The target is Retrovirus-related Pol polyprotein from transposon TNT 1-94, from Lithospermum erythrorhizon.

Target sequence: MSDEKTLTKIPHFDGHYDHWSELMENLLKVKGLWSMIEGGFVEPLDNALPNDHQMELLEESRVKDHQVKHYMFQAIEKTLFEQILDRRTSKIVWDALKKKYGGNAKVNR

Starting antibody Fv, numbered sequentially along each chain: VH: EVQLQESGPGLVKPGGSLSLSCAASGFTLSDYFMSWVRQTPERGLEWVAYITKSGKTDYAPSTVKGRFTVSRDNAKNTLYLQMNSLTSEDTAVYYCAAERFGSFMTFAYWGQGTLVTVSS VL: DIQMTQSPASLSASVGDRVTITCRASENIGIYLAWYQQKPGKSPKLLVYNAKILAEGVPSRFSGSGSGTDFSLTISSLQPEDFATYYCQHALITPATFGSGTKLEIK

This is the structural model for those sequences.
């Protein structure tokens, strides 16, 4: 039996960000994970103790963020992985790919 | 297609009680942090209460604490707000709302709203 | 509780105009601010969260800015469907509180 969704293949990143990003976005939406890229998750303020709501939210967000990073790290080559110096969140990794390889070069300049 | 549908409008006398329900379709309610938010022309939008995915609750302290109880029935995919000791200040349109995933107290999905009228 | 002060209370503008609505928090709320749009008889719709991030499906003519205590929402080229009331809301701590709204009307 395949995984629960037919979209289980992880799109390989071949340097063509626009095509890859649409395929990956679709995969993440099907898995209920796209929000981690759309807005990321925000850590509590450094000097505030999180309440029970914020703690529950943060723990769940960290798990989903690791799931997205899992997919993204499988999608990219080892040499590219090593070039992404800040890998703290999936959004940071995603935005790094977008900045380096994204879209219309004239617009992104 | 995510939808939240509150129970129909309610009319109650001061000192009375009313229970609101909010049925979710297109998603599983227990996958979201849920809130009740109410609105009047005079006071605008006011957060009332939330329930976390694990069932922990909190309430707006100035108006509702001790009188209102939020609860959830996961089998019916329904959120509830029990309102007791109602006053005219509780007259409002009540919305149920789901948080955007990953964002504290940030409401991405809203029901259509239901009017609660408390009058003598 | 943190108070949210919006200005202006109402604003008249024409299709195609650039409009800016402001919101001030009584305390530093970092980036934890949301903007909502509400049309008459409808529920609020999330436009912006974390001060600057557009919610899914929100047109790019909307943009949020600010941090700390001073925030703004800008519509770069007003469209007919943008005439509504706009609310800011802090999302730092409980209770979350909303601004009093800015009603954007057709000139």
């Amino acid at each position: 039996m395949s995984d629960e969704k037919t979209l289980t293949k992880i799109p390989h990143f071949d340097g063509h960000y626009d095509h890859w990003s649409e395929l990956m976005e679709n995969l993440l939406k099907v898995k209920g994970l796209w929000s981690m890229i759309e807005g990321g998750f925000v850590e509590p303020l450094d000097n505030a103790l999180p309440n029970d709501h914020q703690m529950e939210l943060l723990e769940e967000s960290r798990v989903k963020d690791h799931q997205v990073k899992h997919y993204m790290f499988q999608a990219i080559e080892k040499t590219l992985f090593e070039q992404i110096l800040d890998r703290r969140t999936s959004k940071i990794v995603w935005d790094a790919l977008k900045k380096k390889y994204g879209g219309n070069a004239k617009v992104n300049r | 297609e995510v939808q939240l549908q509150e129970s129909g409008p309610g009319l109650v006398k001061p000192g009375g009680s009313l229970s609101l329900s909010c049925a979710a379709s297109g998603f599983t309610l227990s996958d979201y942090f849920m809130s009740w938010v109410r609105q009047t022309p005079e006071r605008g939008l006011e957060w009332v209460a939330y329930i976390t995915k694990s069932g922990k609750t909190d309430y707006a302290p100035s108006t509702v604490k001790g009188r209102f109880t939020v609860s959830r029935d996961n089998a019916k995919n329904t959120l509830y707000l029990q309102m007791n000791s109602l006053t005219s200040e509780d007259t409002a349109v009540y919305y149920c709302a789901a948080e955007r995933f990953g964002s504290f107290m940030t409401f991405a999905y809203w029901g259509q709203g239901t009017l609660v009228t408390v009058s003598s | 509780d943190i108070q949210m002060t919006q200005s202006p209370a109402s604003l008249s503008a024409s299709v195609g105009d650039r409009v800016t609505i402001t919101c001030r928090a009584s305390e530093n709320i970092g980036i934890y601010l949301a903007w909502y749009q509400q049309k008459p008889g409808k529920s609020p719709k999330l436009l912006v969260y974390n001060a600057k991030i557009l919610a899914e499906g929100v047109p790019s003519r909307f943009s949020g800015s600010g941090s700390g205590t001073d925030f703004s929402l800008t519509i770069s080229s007003l469209q007919p469907e943008d005439f509504a009331t706009y609310y800011c809301q802090h999302a730092l701590i409980t209770p979350a509180t909303f601004g009093s709204g800015t009603k954007l009307e057709i000139k």

All structures and binding outcomes here are predictions, with no experiments behind them.

Problem: Is light Tyr49→Lys, in the framework, predicted to strengthen or weaken binding?

Solution: It is predicted to weaken it greatly. The tyrosine rests against target Gly39, and with lysine the antibody has no reliable placement. A flexible, charged chain probably substitutes poorly for the flat ring. The starting design remains the reference, the best so far, on which each new design is built.

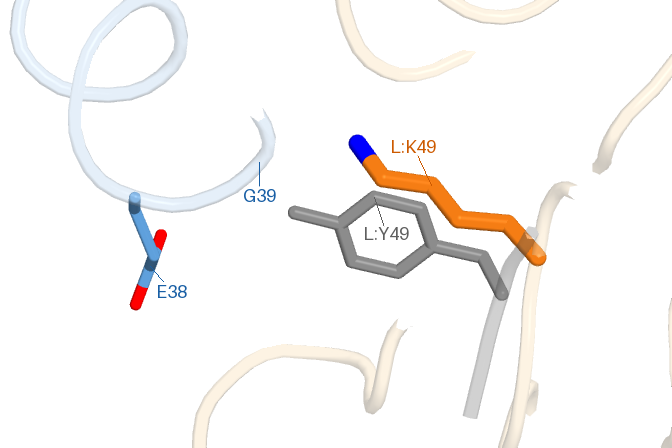
Light Tyr49→Lys, with the old side chain gray, the new one orange, and target Glu38 and Gly39 blue. Each close-up shows one of several predicted models, with close polar atoms joined by dashes; the text counts only contacts that most of the models share.

Problem: What happens to binding with heavy Thr52→Lys in CDR-H2 and light Tyr32→Arg in CDR-L1?

Solution: Predicted binding falls sharply. In the reference, the threonine touches target His53 and hydrogen-bonds to Glu56, while the tyrosine covers target Val42 and Leu45 and bonds to the Glu43 backbone. Long cations may fit these sites badly, but the new complex is too uncertain to tell.

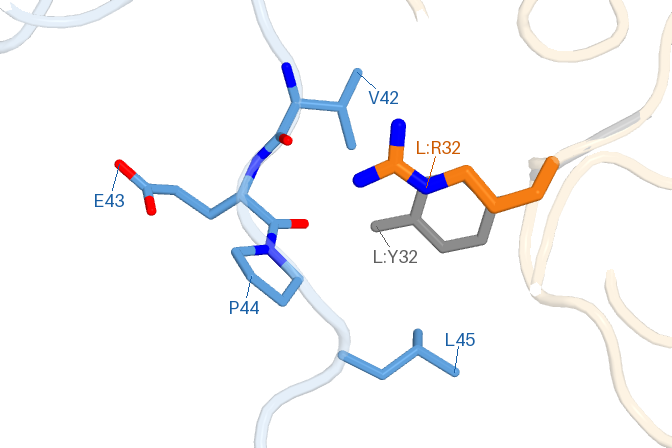
Light Tyr32→Arg, overlaid on the reference pose beside target Val42, Glu43, Pro44 and Leu45.

Problem: Do heavy Tyr50→Gly and Ser54→Asn, both in CDR-H2, make a better binder?

Solution: No, a far worse one is predicted, with no dependable pose. Glycine removes the ring that meets target His53, and asparagine may disturb the serine's hydrogen bonding to target Glu56. Either could be responsible.

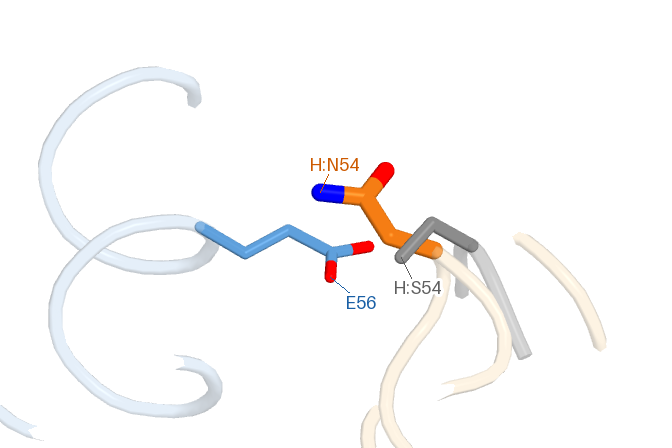
Heavy Ser54→Asn, overlaid on the reference pose beside target Glu56.

Problem: Are heavy Ser103→Gln in CDR-H3 and light Lys52→Asp in CDR-L2 predicted to strengthen or weaken binding?

Solution: They are predicted to strengthen it, and both enter the reference. The serine only grazes target Leu57, whereas the longer glutamine hydrogen-bonds to the backbone of target Gly40. Light position 52 has no stable contact either way. The added reach may help, though the charge reversal could also contribute.

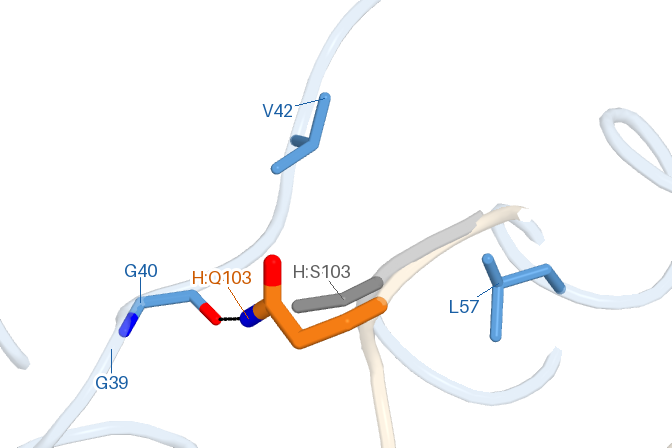
Heavy Ser103→Gln with target Gly39, Gly40, Val42 and Leu57.

Problem: What happens to binding with heavy Tyr50→Met and, in CDR-L3, light Leu92→Glu?

Solution: It is expected to drop steeply, and the pose becomes uncertain. Methionine takes away the ring beside target His53. Glutamate puts a charge where leucine meets the hydrophobic target Leu45, plausibly a second penalty.

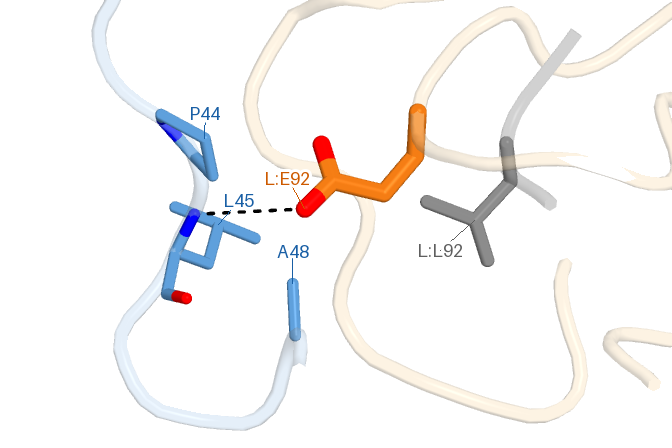
Light Leu92→Glu with target Pro44, Leu45 and Ala48.

Problem: Do heavy Lys56→Arg in CDR-H2 and light Ile53→Ser in CDR-L2 improve the binder?

Solution: No, predicted binding is much weaker. The lysine lies against target Asp52 and the isoleucine against target Gly39. Arginine keeps the charge but broadens the tip, while serine gives up nonpolar surface. Without a trustworthy new pose, the cause stays open.

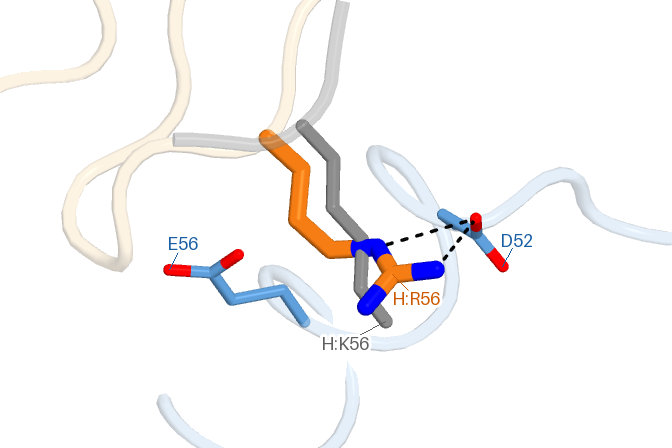
Heavy Lys56→Arg with target Asp52 and Glu56.

Problem: Are heavy Arg100→Leu and Phe101→Pro, in CDR-H3, predicted to strengthen or weaken binding?

Solution: They are predicted to strengthen it, and both are kept. The arginine's salt bridge to target Glu38 disappears, and proline only brushes target Ser35, where phenylalanine sits closely. Heavy Glu99 now nestles against target His53 as heavy Met105 lets go, and heavy Lys53 nears the like-charged target Lys64. These contacts hardly explain the gain; proline may favor a useful loop shape.

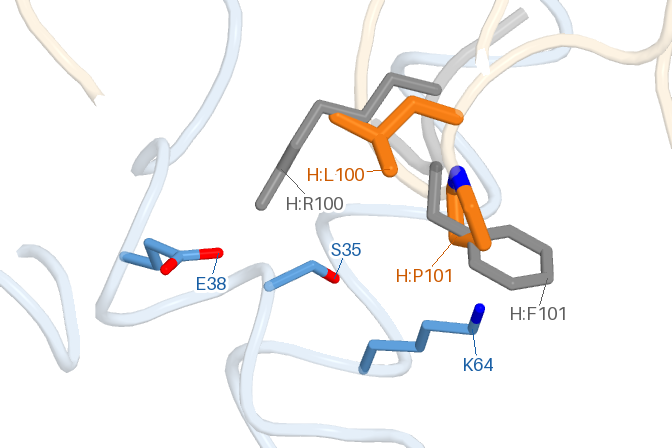
Heavy Arg100→Leu and Phe101→Pro with target Ser35, Glu38 and Lys64.

Problem: What happens to binding with heavy Phe33→His in CDR-H1 and heavy Phe104→Tyr in CDR-H3?

Solution: It is predicted to go down. Histidine keeps the contacts with target His53, Glu56 and Leu57 and adds a hydrogen bond to Glu60. Tyrosine keeps target His53 and Gln54, reaches Leu57 and bonds to Asn51. However, heavy Glu99 loses its packing against target His53. The new bonds may not repay the cost of pulling polar groups out of water.

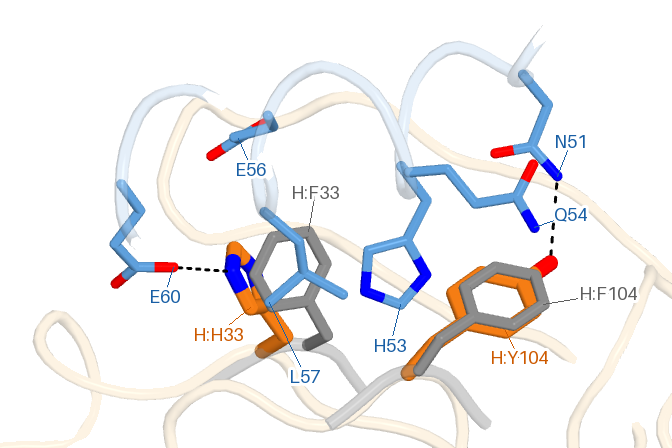
Heavy Phe33→His and Phe104→Tyr with target Asn51, His53, Gln54, Glu56, Leu57 and Glu60.

Problem: Do heavy Tyr50→Phe and light Tyr49→Asn make a better binder?

Solution: No, the prediction is much worse. Phenylalanine still meets target His53, though heavy Met105 replaces heavy Glu99 in packing there. Asparagine loses the contact with target Gly39. This suggests that the light-chain ring matters, but the missing heavy-chain hydroxyl could matter too.

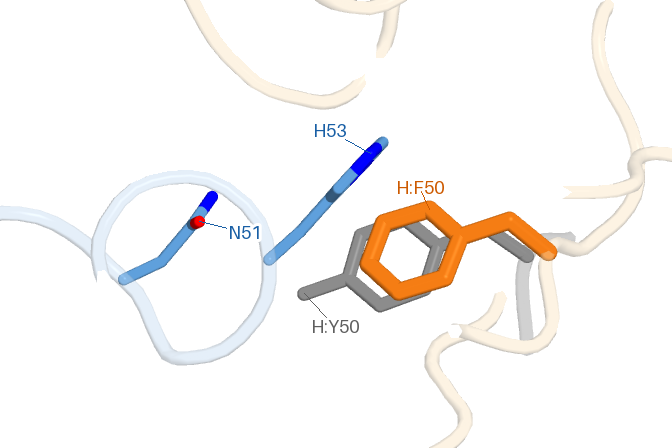
Heavy Tyr50→Phe with target Asn51 and His53.

Problem: Is heavy Phe33→Val predicted to strengthen or weaken binding?

Solution: It is predicted to weaken it. Phenylalanine spans target His53, Glu56 and Leu57, while valine reaches only His53. Heavy Lys53 and Ser54 also lose their backbone hydrogen bonds to target Glu56, although heavy Tyr50 gains a bond to target Asn51. The ring seems both to cover the helix and to position CDR-H2.

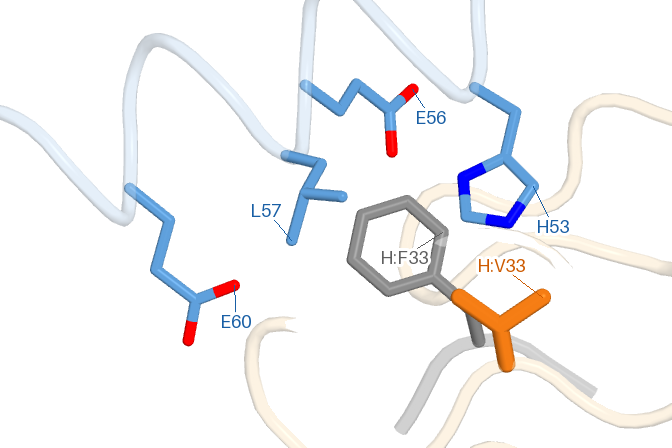
Heavy Phe33→Val with target His53, Glu56, Leu57 and Glu60.

Problem: What happens to binding with heavy Phe33→Trp and Phe104→Lys?

Solution: Computed binding plunges, and no convincing pose emerges. Both phenylalanines press against target His53 and its helical neighbors. Tryptophan may crowd that space, while lysine trades a ring for a charge that is costly to bury.

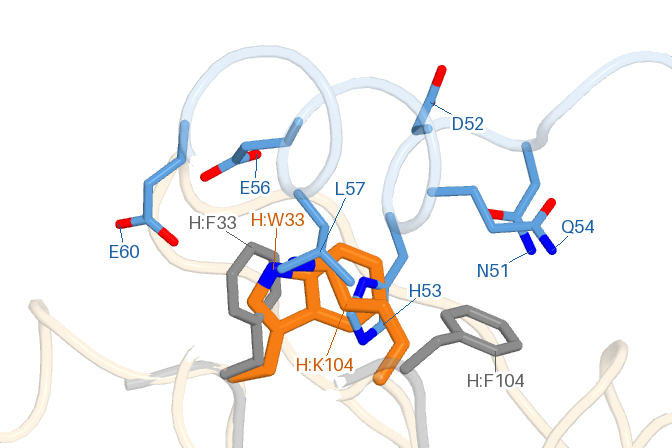
Heavy Phe33→Trp and Phe104→Lys, overlaid on the reference pose near target His53, Gln54, Glu56 and Leu57.

Problem: Does light Leu92→Ala make a better binder?

Solution: Yes, it is predicted to, and this becomes the reference. Alanine preserves the contact with target Leu45 and the backbone hydrogen bond to target Gln54. Heavy Tyr50 gains a bond to the target His53 backbone, light Glu56 moves away from the like-charged target Glu38, and light Tyr49 and Asn50 release target Gly39. A smaller side chain may let the interface settle more comfortably.

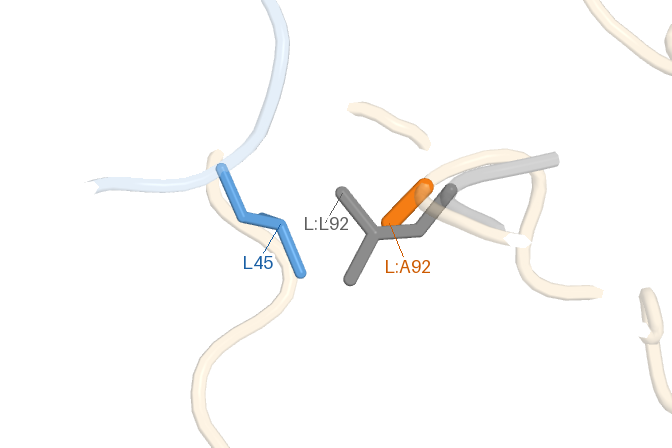
Light Leu92→Ala with target Leu45.

Problem: Are light Tyr32→Trp and Ile53→Leu predicted to strengthen or weaken binding?

Solution: Neither; predicted binding stays about the same, so the reference stands. Tryptophan retains target Val42 and the bond to the Glu43 backbone, and adds packing against Glu43. Leucine only skims target Glu38, which isoleucine contacts firmly. A gain and a loss may cancel.

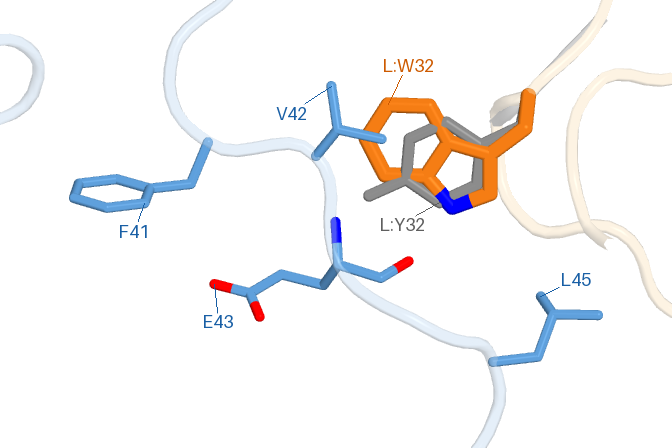
Light Tyr32→Trp with target Phe41, Val42, Glu43 and Leu45.

Problem: What happens to binding with light Ile93→Glu in CDR-L3?

Solution: It is expected to stay put, and the replacement is not kept. Isoleucine has no lasting contact, and glutamate scarcely reaches target Gln54. Although light Ala92 slips off target Leu45, position 93 appears peripheral enough to tolerate a charge.

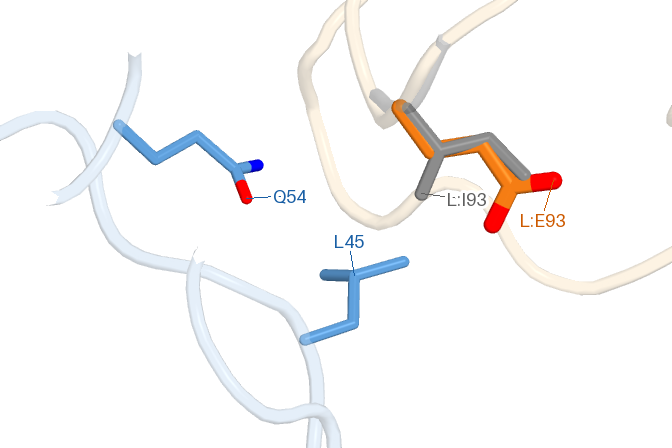
Light Ile93→Glu with target Leu45 and Gln54.

Problem: Do heavy Ser54→Tyr and Phe104→Trp improve the binder?

Solution: No, modelled binding is far weaker. Tyrosine lies against target Glu56 and keeps the backbone hydrogen bond, but loses the serine's side-chain bond. Tryptophan adds contacts with target Val42 and Leu57 and a bond to His53. Meanwhile, heavy Tyr50 and light Ala92 lose their bonds to target His53 and Gln54, respectively. The extra bulk may displace useful neighbors.

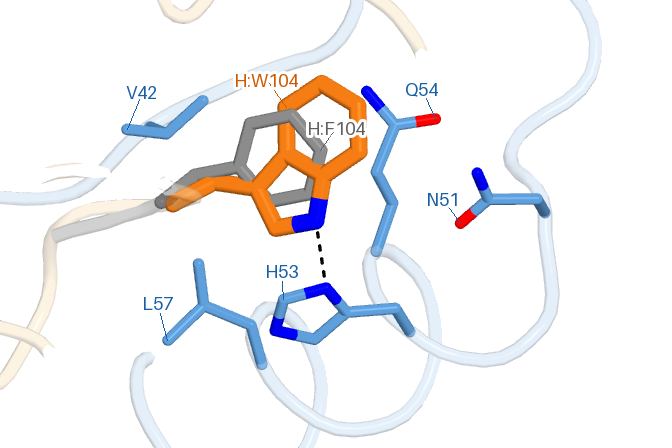
Heavy Phe104→Trp with target Val42, Asn51, His53, Gln54 and Leu57.

Problem: Are heavy Thr106→Val in CDR-H3 and light Gly30→Asn in CDR-L1 predicted to strengthen or weaken binding?

Solution: They are predicted to strengthen it, and both join the reference. Before and after, heavy 106 has no persistent target contact and light 30 just grazes target Leu45. Heavy Lys53 moves away from target Lys64, possibly easing repulsion, while heavy Tyr50 loses its bond to target His53. The contacts offer no clear explanation.

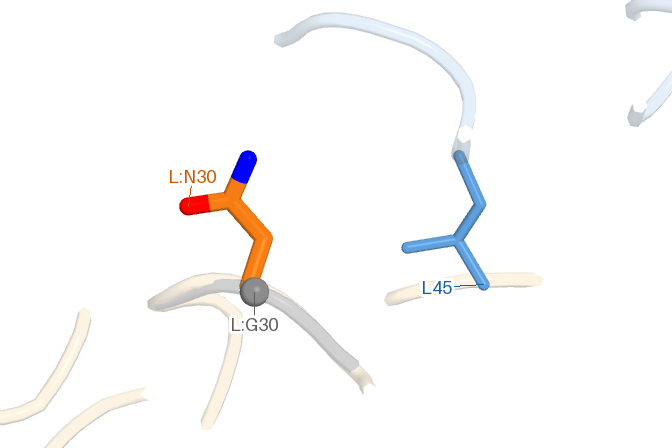
Light Gly30→Asn with target Leu45.

Problem: What happens to binding with heavy Ser54→Tyr and, in CDR-H3, heavy Glu99→Ser?

Solution: Predicted binding falls a long way, and the complex cannot be placed reliably. The original side chains hydrogen-bond to target Glu56 and His53, respectively. Tyrosine is probably too bulky for the first role, and serine too short for the second.

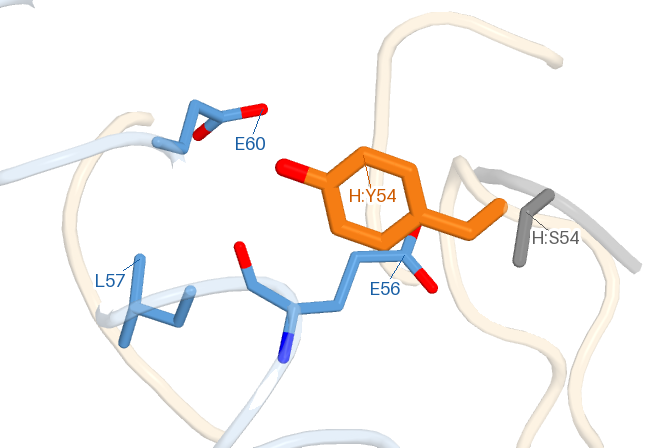
Heavy Ser54→Tyr, overlaid on the reference pose beside target Glu56, Leu57 and Glu60.

The best design carries heavy Arg100→Leu, Phe101→Pro, Ser103→Gln and Thr106→Val, with light Gly30→Asn, Lys52→Asp and Leu92→Ala. Its interface is confidently modelled, and its predicted binding is far better than the starting design's.

Its sequence: VH: EVQLQESGPGLVKPGGSLSLSCAASGFTLSDYFMSWVRQTPERGLEWVAYITKSGKTDYAPSTVKGRFTVSRDNAKNTLYLQMNSLTSEDTAVYYCAAELPGQFMVFAYWGQGTLVTVSS VL: DIQMTQSPASLSASVGDRVTITCRASENINIYLAWYQQKPGKSPKLLVYNADILAEGVPSRFSGSGSGTDFSLTISSLQPEDFATYYCQHAAITPATFGSGTKLEIK

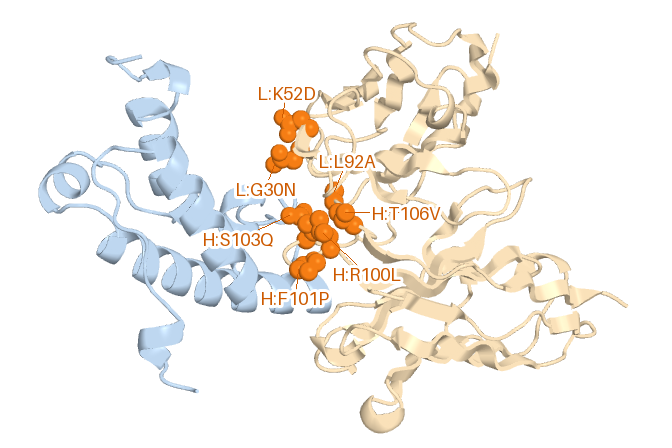
The final complex, with the target pale blue, the binder pale orange and the side chains that differ from the start as orange spheres.

The predictions favor a binder that preserves its fit around target His53 and Glu56. Heavy Phe33, Tyr50 and Phe104 supply rings against the histidine, and heavy Glu99 hydrogen-bonds to it. The small hydroxyl side chains of heavy Thr52 and Ser54 hold target Glu56, flanked by heavy Lys53 pairing with target Glu60 and heavy Lys56 touching target Asp52.

On the light chain, they favor an aromatic at 32 against target Val42, Tyr49 and Ile53 beside target Glu38, and a small nonpolar residue at 92 by target Leu45. The predicted gains come from changes around the central contacts, especially in CDR-H3, though only light Leu92→Ala shows its benefit alone. Designs that shrink, enlarge or add polarity to the central rings, or put bulk at heavy 54, are best avoided: they fare worse in the predictions, mostly as paired replacements, even when they add contacts.